Scientist: The target is a DUF4440 domain-containing protein from Bacteroidota, possibly just one domain of it: MKNLFFYLTLVIISACSGSSTQEVIDTDLAFSELSASQGMNHAFLTYAHDSAVMLRKNHEPILGSRAMHELFNAPDSSFTLTWKPSYATIAQSGELAYTYGIYTLTAGQDTSFGTYVTIWKKTAQGWRWVLDSGNAGLGIKNQ

The starting binder is a nanobody: QVQLQESGGGLVQAGGSLRLSCAASGNSFGLDVMGWYRQAPGKEREFVAAIYFNDFASYADSVKGRFTISRDNAKNTVYLQMNSLKPEDTAVYYCASRDGAYWGQGTQVTVSS

In silico complex, binder last:
């Protein structure tokens, strides 16, 4: 009769669904799809954590929710920014992850590429980005 | 909010060069997309060049190879280097956000033959 008390505990542990690498990949893809359909600025605001940090070339770190709203409160109908994660990993504790990959910027008939990194934090509302940065270009082999 | 002030216009001979500057003020860190537009007398305002947050630049066909847009985010300033100027480049040049959220007052460029 004493052994029946412990079966309930084991079932609870095995039913615990942690965050996965695929969940982070899917979040980053959904983030990119929102950027494509409703604009880069809307997508970045939608997925931003309150403590979000943006790193831009030749600029000090841009910190926090107020600064993100200022940064992304501009018109952006003249271009489209999309990306695809090449890699994702998640911390063993399940609350912190990063993705990196290649982005595409399209403006009219012109296209440019670069690389990005996004750091994610798990919240009650899903994954939210806490740090984003990128670099222009993929290099030129004949240089 | 954001205020834009152009400078560097003037009179120049055909084949000459000018550099326009656009200073942004009002505590906006660099706008994601900035551009230069121009309007000649009796004509519609037309696109000249744009620079994106990743420093990619796009140009109107009429200025490709002659004009260069650049940005210094530390100074909140966008530049237009104009080389090999032609009389057809005569216009008022405006700094603006790409989609027209903010506009400067313009600076006159006159290219004499």
């Amino acid at each position: 009769m004493k052994n029946l008390f412990f079966y309930l505990t084991l079932v609870i542990i095995s039913a615990c669904s942690g965050s996965s690498t695929q969940e982070v990949i899917d979040t980053d893809l959904a983030f990119s799809e929102l950027s494509a359909s409703q604009g880069m600025n809307h997508a970045f605001l939608t997925y931003a954590h309150d403590s979000a940090v943006m790193l831009r070339k030749n600029h000090e770190p841009i910190l926090g929710s107020r600064a993100m709203h200022e940064l992304f409160n501009a018109p952006d109908s003249s271009f489209t920014l999309t990306w695809k994660p090449s890699y994702a990993t998640i911390a063993q504790s399940g609350e912190l992850a990063y993705t990196y990959g290649i982005y595409t910027l399209t403006a009219g008939q012109d296209t440019s590429f670069g690389t990005y990194v996004t750091i994610w934090k798990k919240t009650a509302q899903g994954w939210r980005w806490v740090l984003d940065s990128g670099n222009a270009g993929l290099g030129i082999k004949n240089q | 909010q954001v205020q834009l002030q152009e400078s560097g216009g003037g009179l120049v001979q055909a084949g000459g060069s000018l550099r326009l500057s656009c200073a942004a003020s009002g505590n906006s860190f660099g706008l994601d997309v900035m551009g230069w537009y121009r309007q000649a007398p009796g004509k519609e305002r037309e696109f000249v060049a744009a620079i994106y947050f990743n420093d990619f630049a796009s140009y109107a066909d009429s200025v490709k190879g002659r004009f260069t847009i650049s940005r210094d985010n530390a100074k909140n300033t966008v530049y237009l280097q104009m080389n090999s100027l032609k009389p057809e480049d005569t216009a008022v040049y405006y700094c603006a956000s790409r989609d027209g959220a903010y506009w400067g007052q313009g600076t006159q460029v006159t290219v004499s033959s």

Where do they meet?

Colleague: With residues numbered sequentially along each chain, the binder's CDR2 sets Tyr52 and Phe53 against a hydrophobic patch around the target's Phe79 and Leu105. CDR1 reaches the helix bearing Leu71, and CDR3 meets the loop from Pro75 to Ser78. The binder's Asp32 and Asp55 form salt bridges with the target's Arg56 and Lys57. These structures and every outcome are computed, and nothing has been measured.

Scientist: What does the binder swap Phe53Tyr do?

Colleague: It ranks worse than the start. Phenylalanine rests against the target's Met40, Phe79, Leu81 and Leu105, while tyrosine trades Phe79 for Arg56. The added hydroxyl probably suits these greasy surroundings poorly.

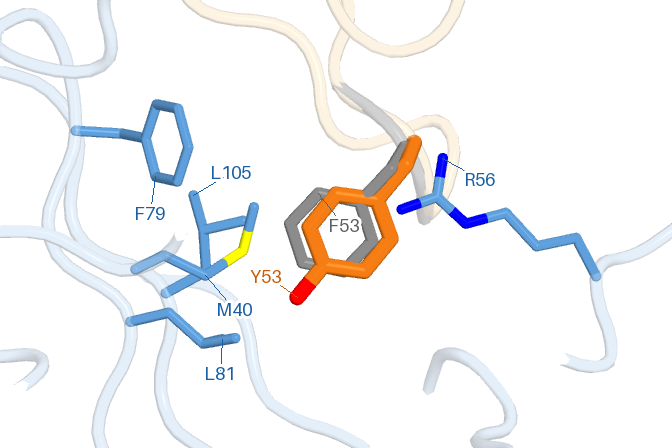
Phe53Tyr near the target's Met40, Arg56, Phe79, Leu81 and Leu105, with the old side chain gray, the new one orange and target residues blue. Only one of the repeated predictions is pictured each time, with dashes for its possible hydrogen bonds; only those that persist from model to model count as bonds in the text.

Scientist: And Val33Thr, in CDR1?

Colleague: That is predicted to boost binding, and it becomes the best design so far. Valine leans on the target's Phe79, whereas threonine only brushes Ser78 and Phe79. The binder's Arg98 gains hydrogen bonds to the backbone of the target's Glu70 and Leu71, but threonine's own contacts don't explain the improvement.

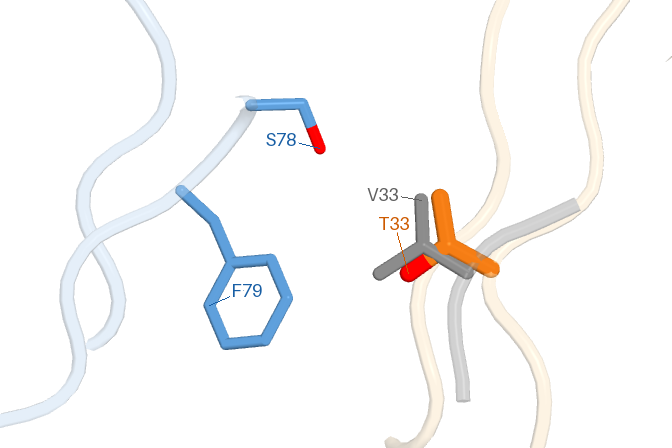
Val33Thr beside the target's Ser78 and Phe79.

Scientist: With Thr33 in place, what about Ser28Thr?

Colleague: It is predicted to be harmless but no help, so Ser28 stays. Neither side chain keeps steady contact with the target.

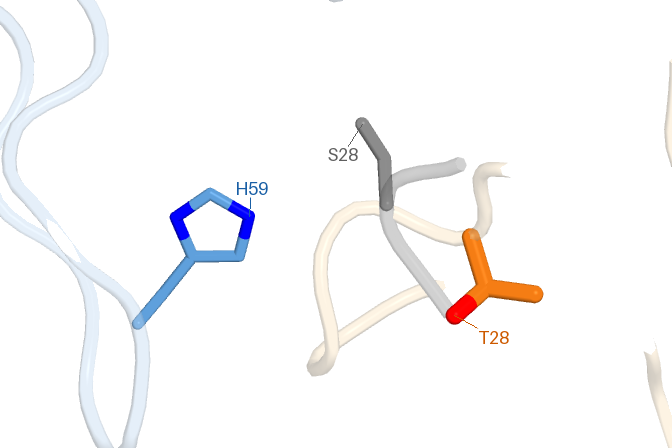
Ser28Thr with the target's His59.

Scientist: Suppose CDR2 takes Tyr52Arg, Phe56Pro and Ser58Asn together.

Colleague: That candidate ranks far worse, with no reliable binding pose. In the best design so far, Tyr52 lies against the target's Phe79, Leu105 and Ala107, Phe56 covers Asp110 through Ser112, and Ser58 skims Ala107 and Asp110. Losing two aromatic rings is a plausible cause, though the swaps can't be separated.

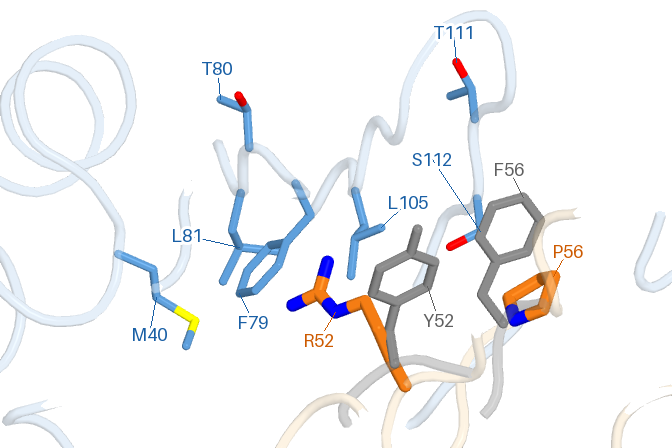
Tyr52Arg and Phe56Pro, laid onto the earlier pose, near the target's Phe79, Leu105, Thr111 and Ser112.

Scientist: What about Tyr52Thr alone?

Colleague: It underperforms badly in silico, and its placement on the target becomes uncertain. Threonine is presumably too short to cover the target's Phe79, Leu105 and Ala107 as the ring does.

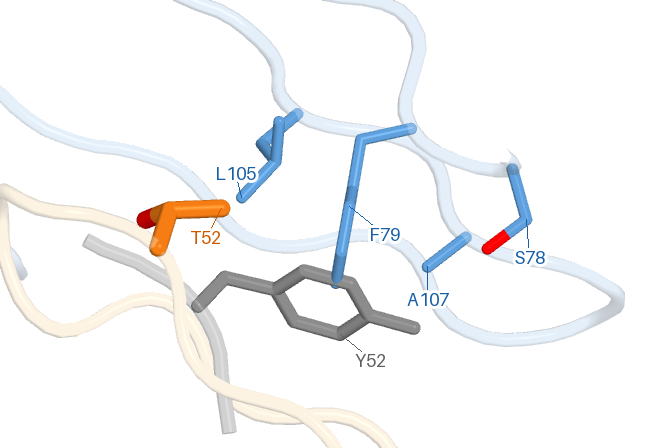
Tyr52Thr with the target's Ser78, Phe79, Leu105 and Ala107.

Scientist: How do Leu31Thr, Phe53Tyr and Ser58Phe fare as a set?

Colleague: Far worse, with no trustworthy pose. Leu31 normally nestles among the target's Arg56, His59, Ile62 and Leu71, so two hydrophobic contact residues become more polar while position 58 gains bulk. Phe53Tyr ranks worse alone and may contribute, but its share is unknown.

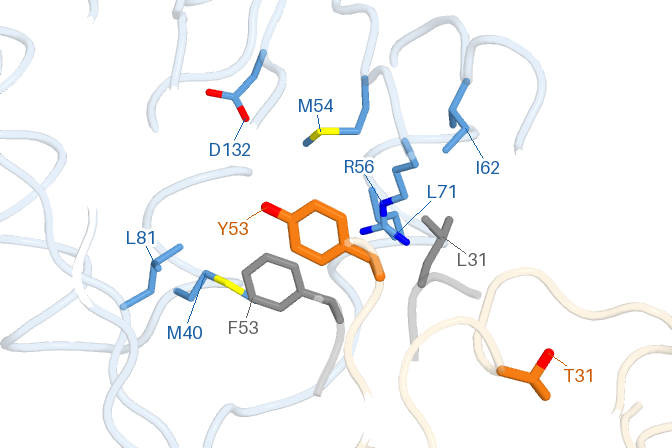
Phe53Tyr and Leu31Thr near the target's Met40, Arg56, Ile62, Leu71 and Leu81.

Scientist: And Phe53Lys?

Colleague: The modelled interaction gets much weaker, and no dependable pose emerges. Lysine would bring a positive charge to the target's hydrophobic patch, close to Arg56. Together with the tyrosine result, this suggests the spot prefers a wholly nonpolar side chain.

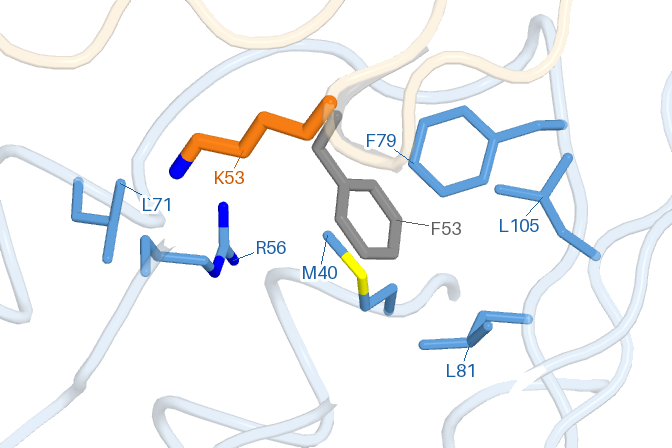
Phe53Lys, laid onto the earlier pose, among the target's Met40, Arg56, Phe79, Leu81 and Leu105.

Scientist: Over in CDR3, what does Arg98Trp do?

Colleague: It is predicted to diminish binding. Arginine hydrogen-bonds to the backbone of the target's Glu70 and Leu71 and touches Ala74. Tryptophan instead lies along Pro75, Asp76 and Ser77, and the binder's Asp99 loses its bonds to that loop's backbone. The new packing apparently can't replace arginine's reach and hydrogen bonding.

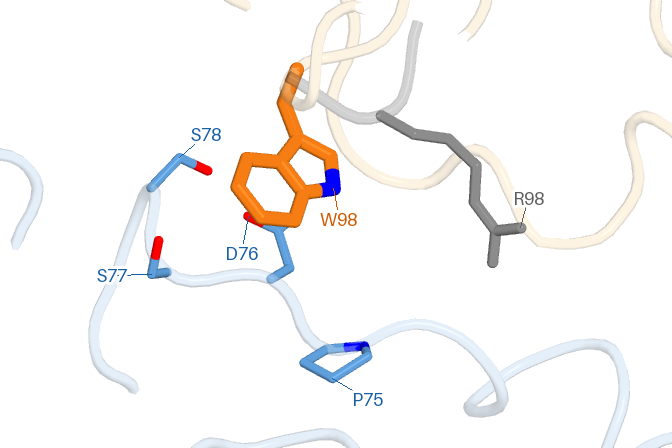
Arg98Trp, with the old binder laid onto the new pose, beside the target's Pro75 through Ser78.

Scientist: What happens with Asn54Tyr, in CDR2?

Colleague: This candidate ranks worse. Asparagine hydrogen-bonds to the target's Tyr103 and Ser112, while tyrosine presses on Tyr103, Ser133 and Gly134 and bonds to Asp132. The pose shifts, perhaps to fit the ring. The binder's Phe53 leaves the target's Leu105, Arg98 loses its backbone bonds, and the binder's Arg71 nears the target's like-charged Arg56.

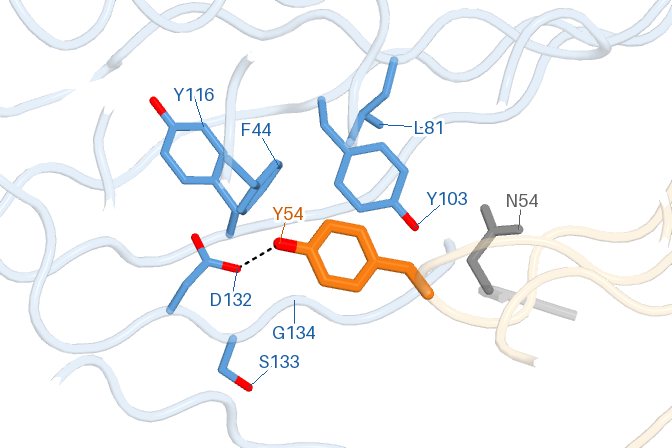
Asn54Tyr near the target's Tyr103, Asp132, Ser133 and Gly134.

Scientist: And Phe56Tyr?

Colleague: The swap is predicted to be harmful. Phenylalanine spans the target's Asp110, Thr111 and Ser112, whereas tyrosine gains a hydrogen bond to Asp110 but loses Thr111. The bond may not repay the lost packing and the cost of stripping water from the polar groups.

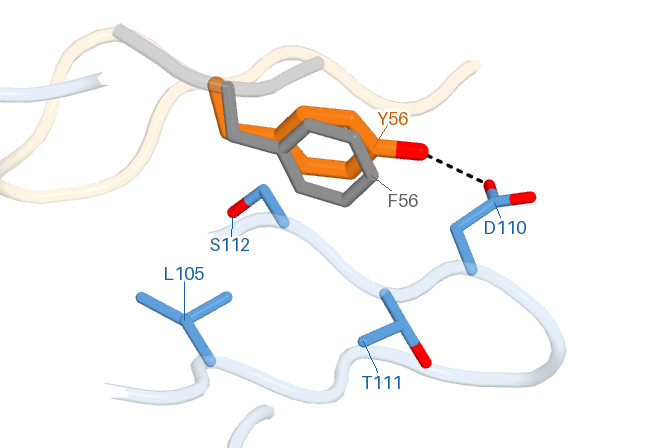
Phe56Tyr beside the target's Leu105, Asp110, Thr111 and Ser112.

Scientist: How about Leu31Phe, in CDR1?

Colleague: It ranks about the same, so leucine stays. Both side chains touch the target's Arg56, His59, Ile62 and Leu71, though the binder's Arg98 loses its bond to Leu71. There seems to be room for a ring, but no reward.

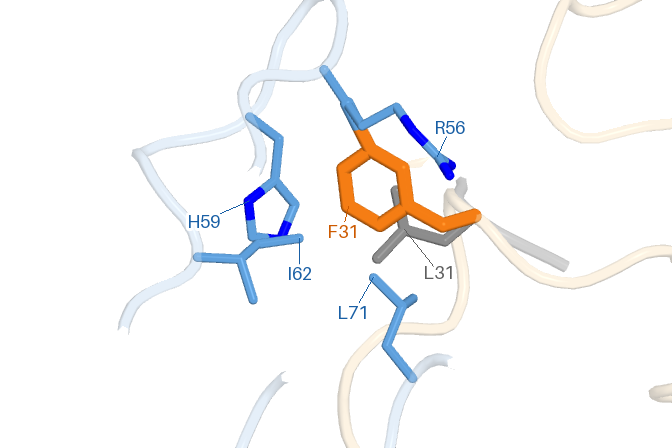
Leu31Phe among the target's Arg56, His59, Ile62 and Leu71.

Scientist: What does Tyr59Asp do in the binder's CDR2?

Colleague: Predicted binding is essentially unchanged, and the swap isn't kept. Tyrosine only grazes the target's Asp110. Aspartate puts a like charge near it, which water may screen at this edge of the interface.

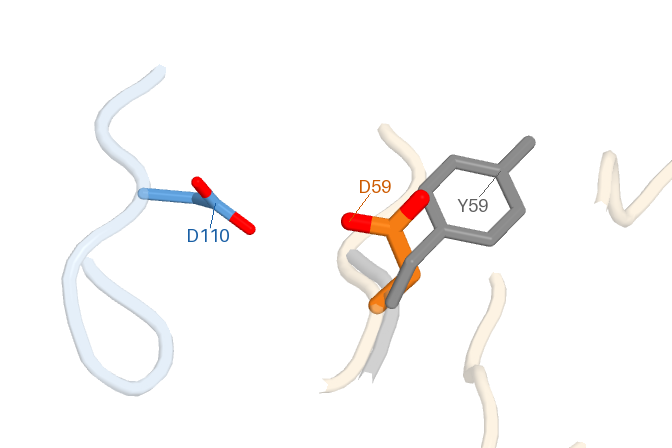
Tyr59Asp near the target's Asp110.

Scientist: And Asp99Gly, in CDR3?

Colleague: It outperforms the best design so far in silico and takes its place. Aspartate hydrogen-bonds to the target's Ser78 and the backbone of Ser77 and Ser78, while glycine hardly meets that loop. However, the binder's Thr33 now bonds to the target's Asp76, Arg98 rests against Asp76, and Tyr52 reaches Ser78. Removing a negative charge beside Asp76 may let the loops settle together more comfortably.

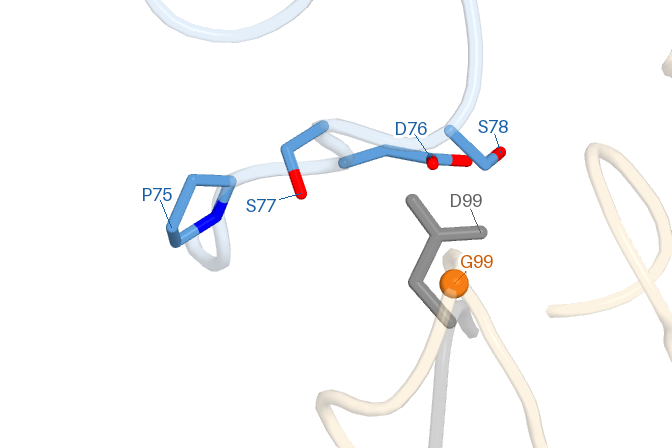
Asp99Gly beside the target's Pro75, Asp76, Ser77 and Ser78.

Scientist: Starting from that design, what about Tyr52Ser, Arg98Lys and Gly99Pro?

Colleague: The trio ranks far worse, leaving no credible pose. It removes the Tyr52 ring, replaces the arginine that now bonds to the target's Leu71 backbone and Asn73, and stiffens CDR3. Given Tyr52Thr, losing the ring might be enough, but nothing isolates it here.

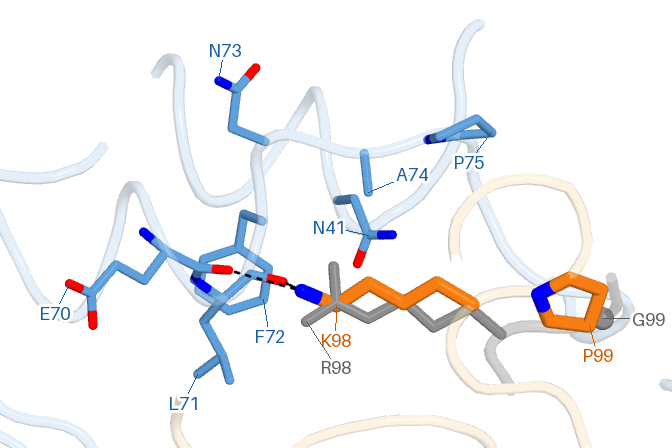
Arg98Lys and Gly99Pro near the target's Glu70 through Pro75.

Scientist: And Gly30Ile, Leu31Ile and Ser58Arg together?

Colleague: The modelled interaction gets stronger, making this the best design so far. Ser58 merely touches the target's Asp110, but arginine forms a salt bridge with it and a hydrogen bond to the Ala107 backbone. Ile30 brushes the target's Asn73 where glycine has no steady contact, and Ile31 gives up leucine's remaining contact with His59. The binder's Asn27, Gly99 and Tyr102 also gain hydrogen bonds to the target's Glu70, Asp76 and Asn73, respectively. Arg58 is a tempting explanation, but the credit belongs to the set.

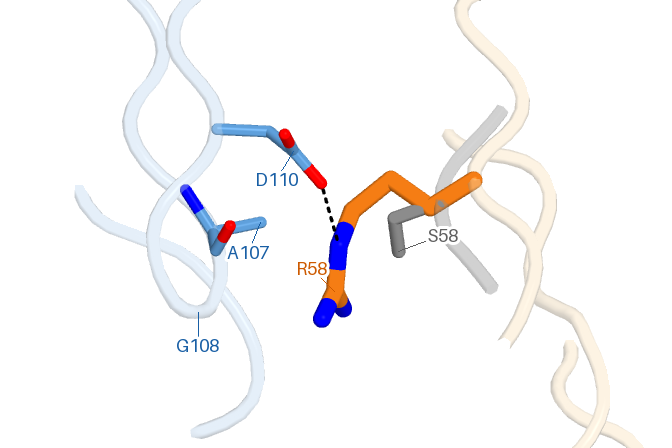
Ser58Arg beside the target's Ala107, Gly108 and Asp110.

Scientist: On that background, how do Ser28Thr, Phe29Leu and Ile30Val fare?

Colleague: They are predicted to be neutral together and aren't carried forward. Position 28 still has no steady contact. Leu29 keeps phenylalanine's contacts with the target's Ile62 and Leu71 but drops His59 and Glu70, and Val30 skims Glu70 and Leu71 instead of Asn73. The binder's Gly99 and Tyr102 lose their hydrogen bonds while Arg98 gains one, so the changes may partly cancel.

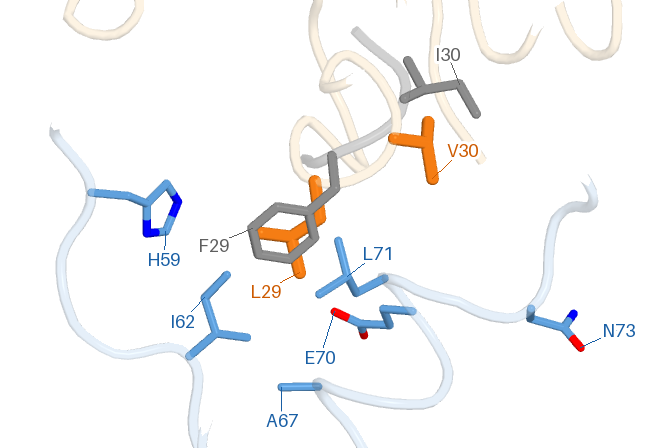
Phe29Leu and Ile30Val near the target's His59, Ile62, Glu70, Leu71 and Asn73.

Scientist: What about Phe29Leu with Asn54Asp and Gly99Asp?

Colleague: That candidate underperforms in silico. Leu29 retains only a light touch on the target's Glu70, and Asp54 keeps the bond to Tyr103 but loses the one to Ser112. Asp99 regains its bonds to Ser77 and Ser78, while the binder's Thr33 loses the target's Asp76. This fits the earlier preference for glycine, although any of the three could contribute.

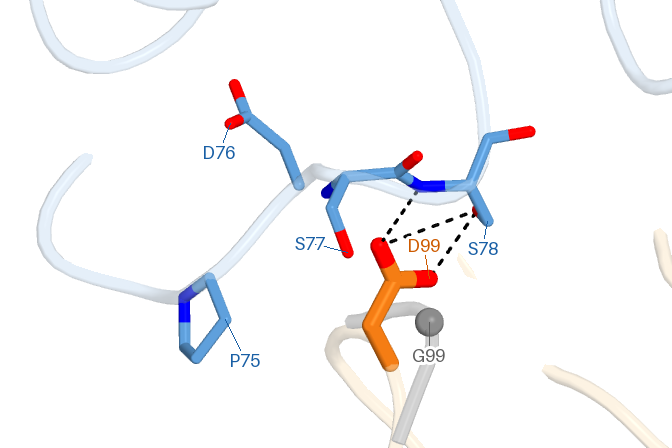
Gly99Asp beside the target's Pro75, Asp76, Ser77 and Ser78.

Scientist: Which design is best overall?

Colleague: The one carrying Gly30Ile, Leu31Ile, Val33Thr, Ser58Arg and Asp99Gly. It ranks far better than the start and has a confidently predicted interface.

Its sequence is: QVQLQESGGGLVQAGGSLRLSCAASGNSFIIDTMGWYRQAPGKEREFVAAIYFNDFARYADSVKGRFTISRDNAKNTVYLQMNSLKPEDTAVYYCASRGGAYWGQGTQVTVSS

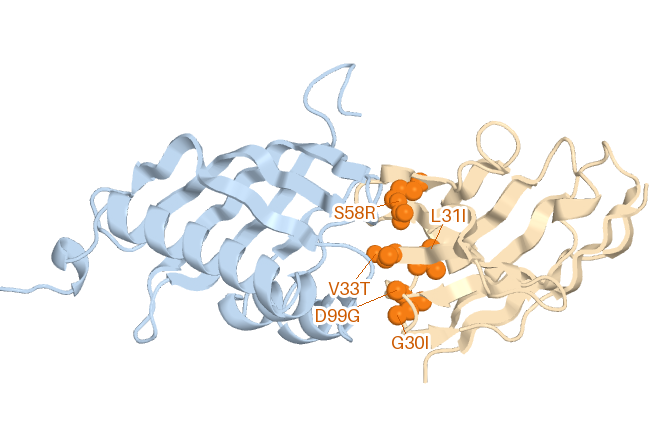
The final complex, with the target pale blue, the binder pale orange and side chains that differ from the start as orange spheres.

Scientist: So what does this target want from a binder?

Colleague: The predictions favor aromatic rings at binder positions 52 and 53 over the target's Phe79 and Leu105 patch, with Phe53 kept nonpolar and Phe56 lying against Asp110 and Ser112. They favor compact Asn54 bonding to the target's Tyr103 and Ser112, and Arg98 reaching Leu71 and Asn73. Beside the target's Asp76, they prefer a small polar residue at binder position 33 and glycine at 99.

The best design also pairs its Asp32, Asp55 and Arg58 with the target's Arg56, Lys57 and Asp110, although none of these is tested alone. Binder positions 28 and 59 look tolerant, and 31 accepts several hydrophobic side chains.

The predictions argue against a small residue at binder position 52, a hydroxyl or charge at 53, tyrosine at 54 or 56, tryptophan at 98 and aspartate at 99, even where that side chain makes hydrogen bonds of its own.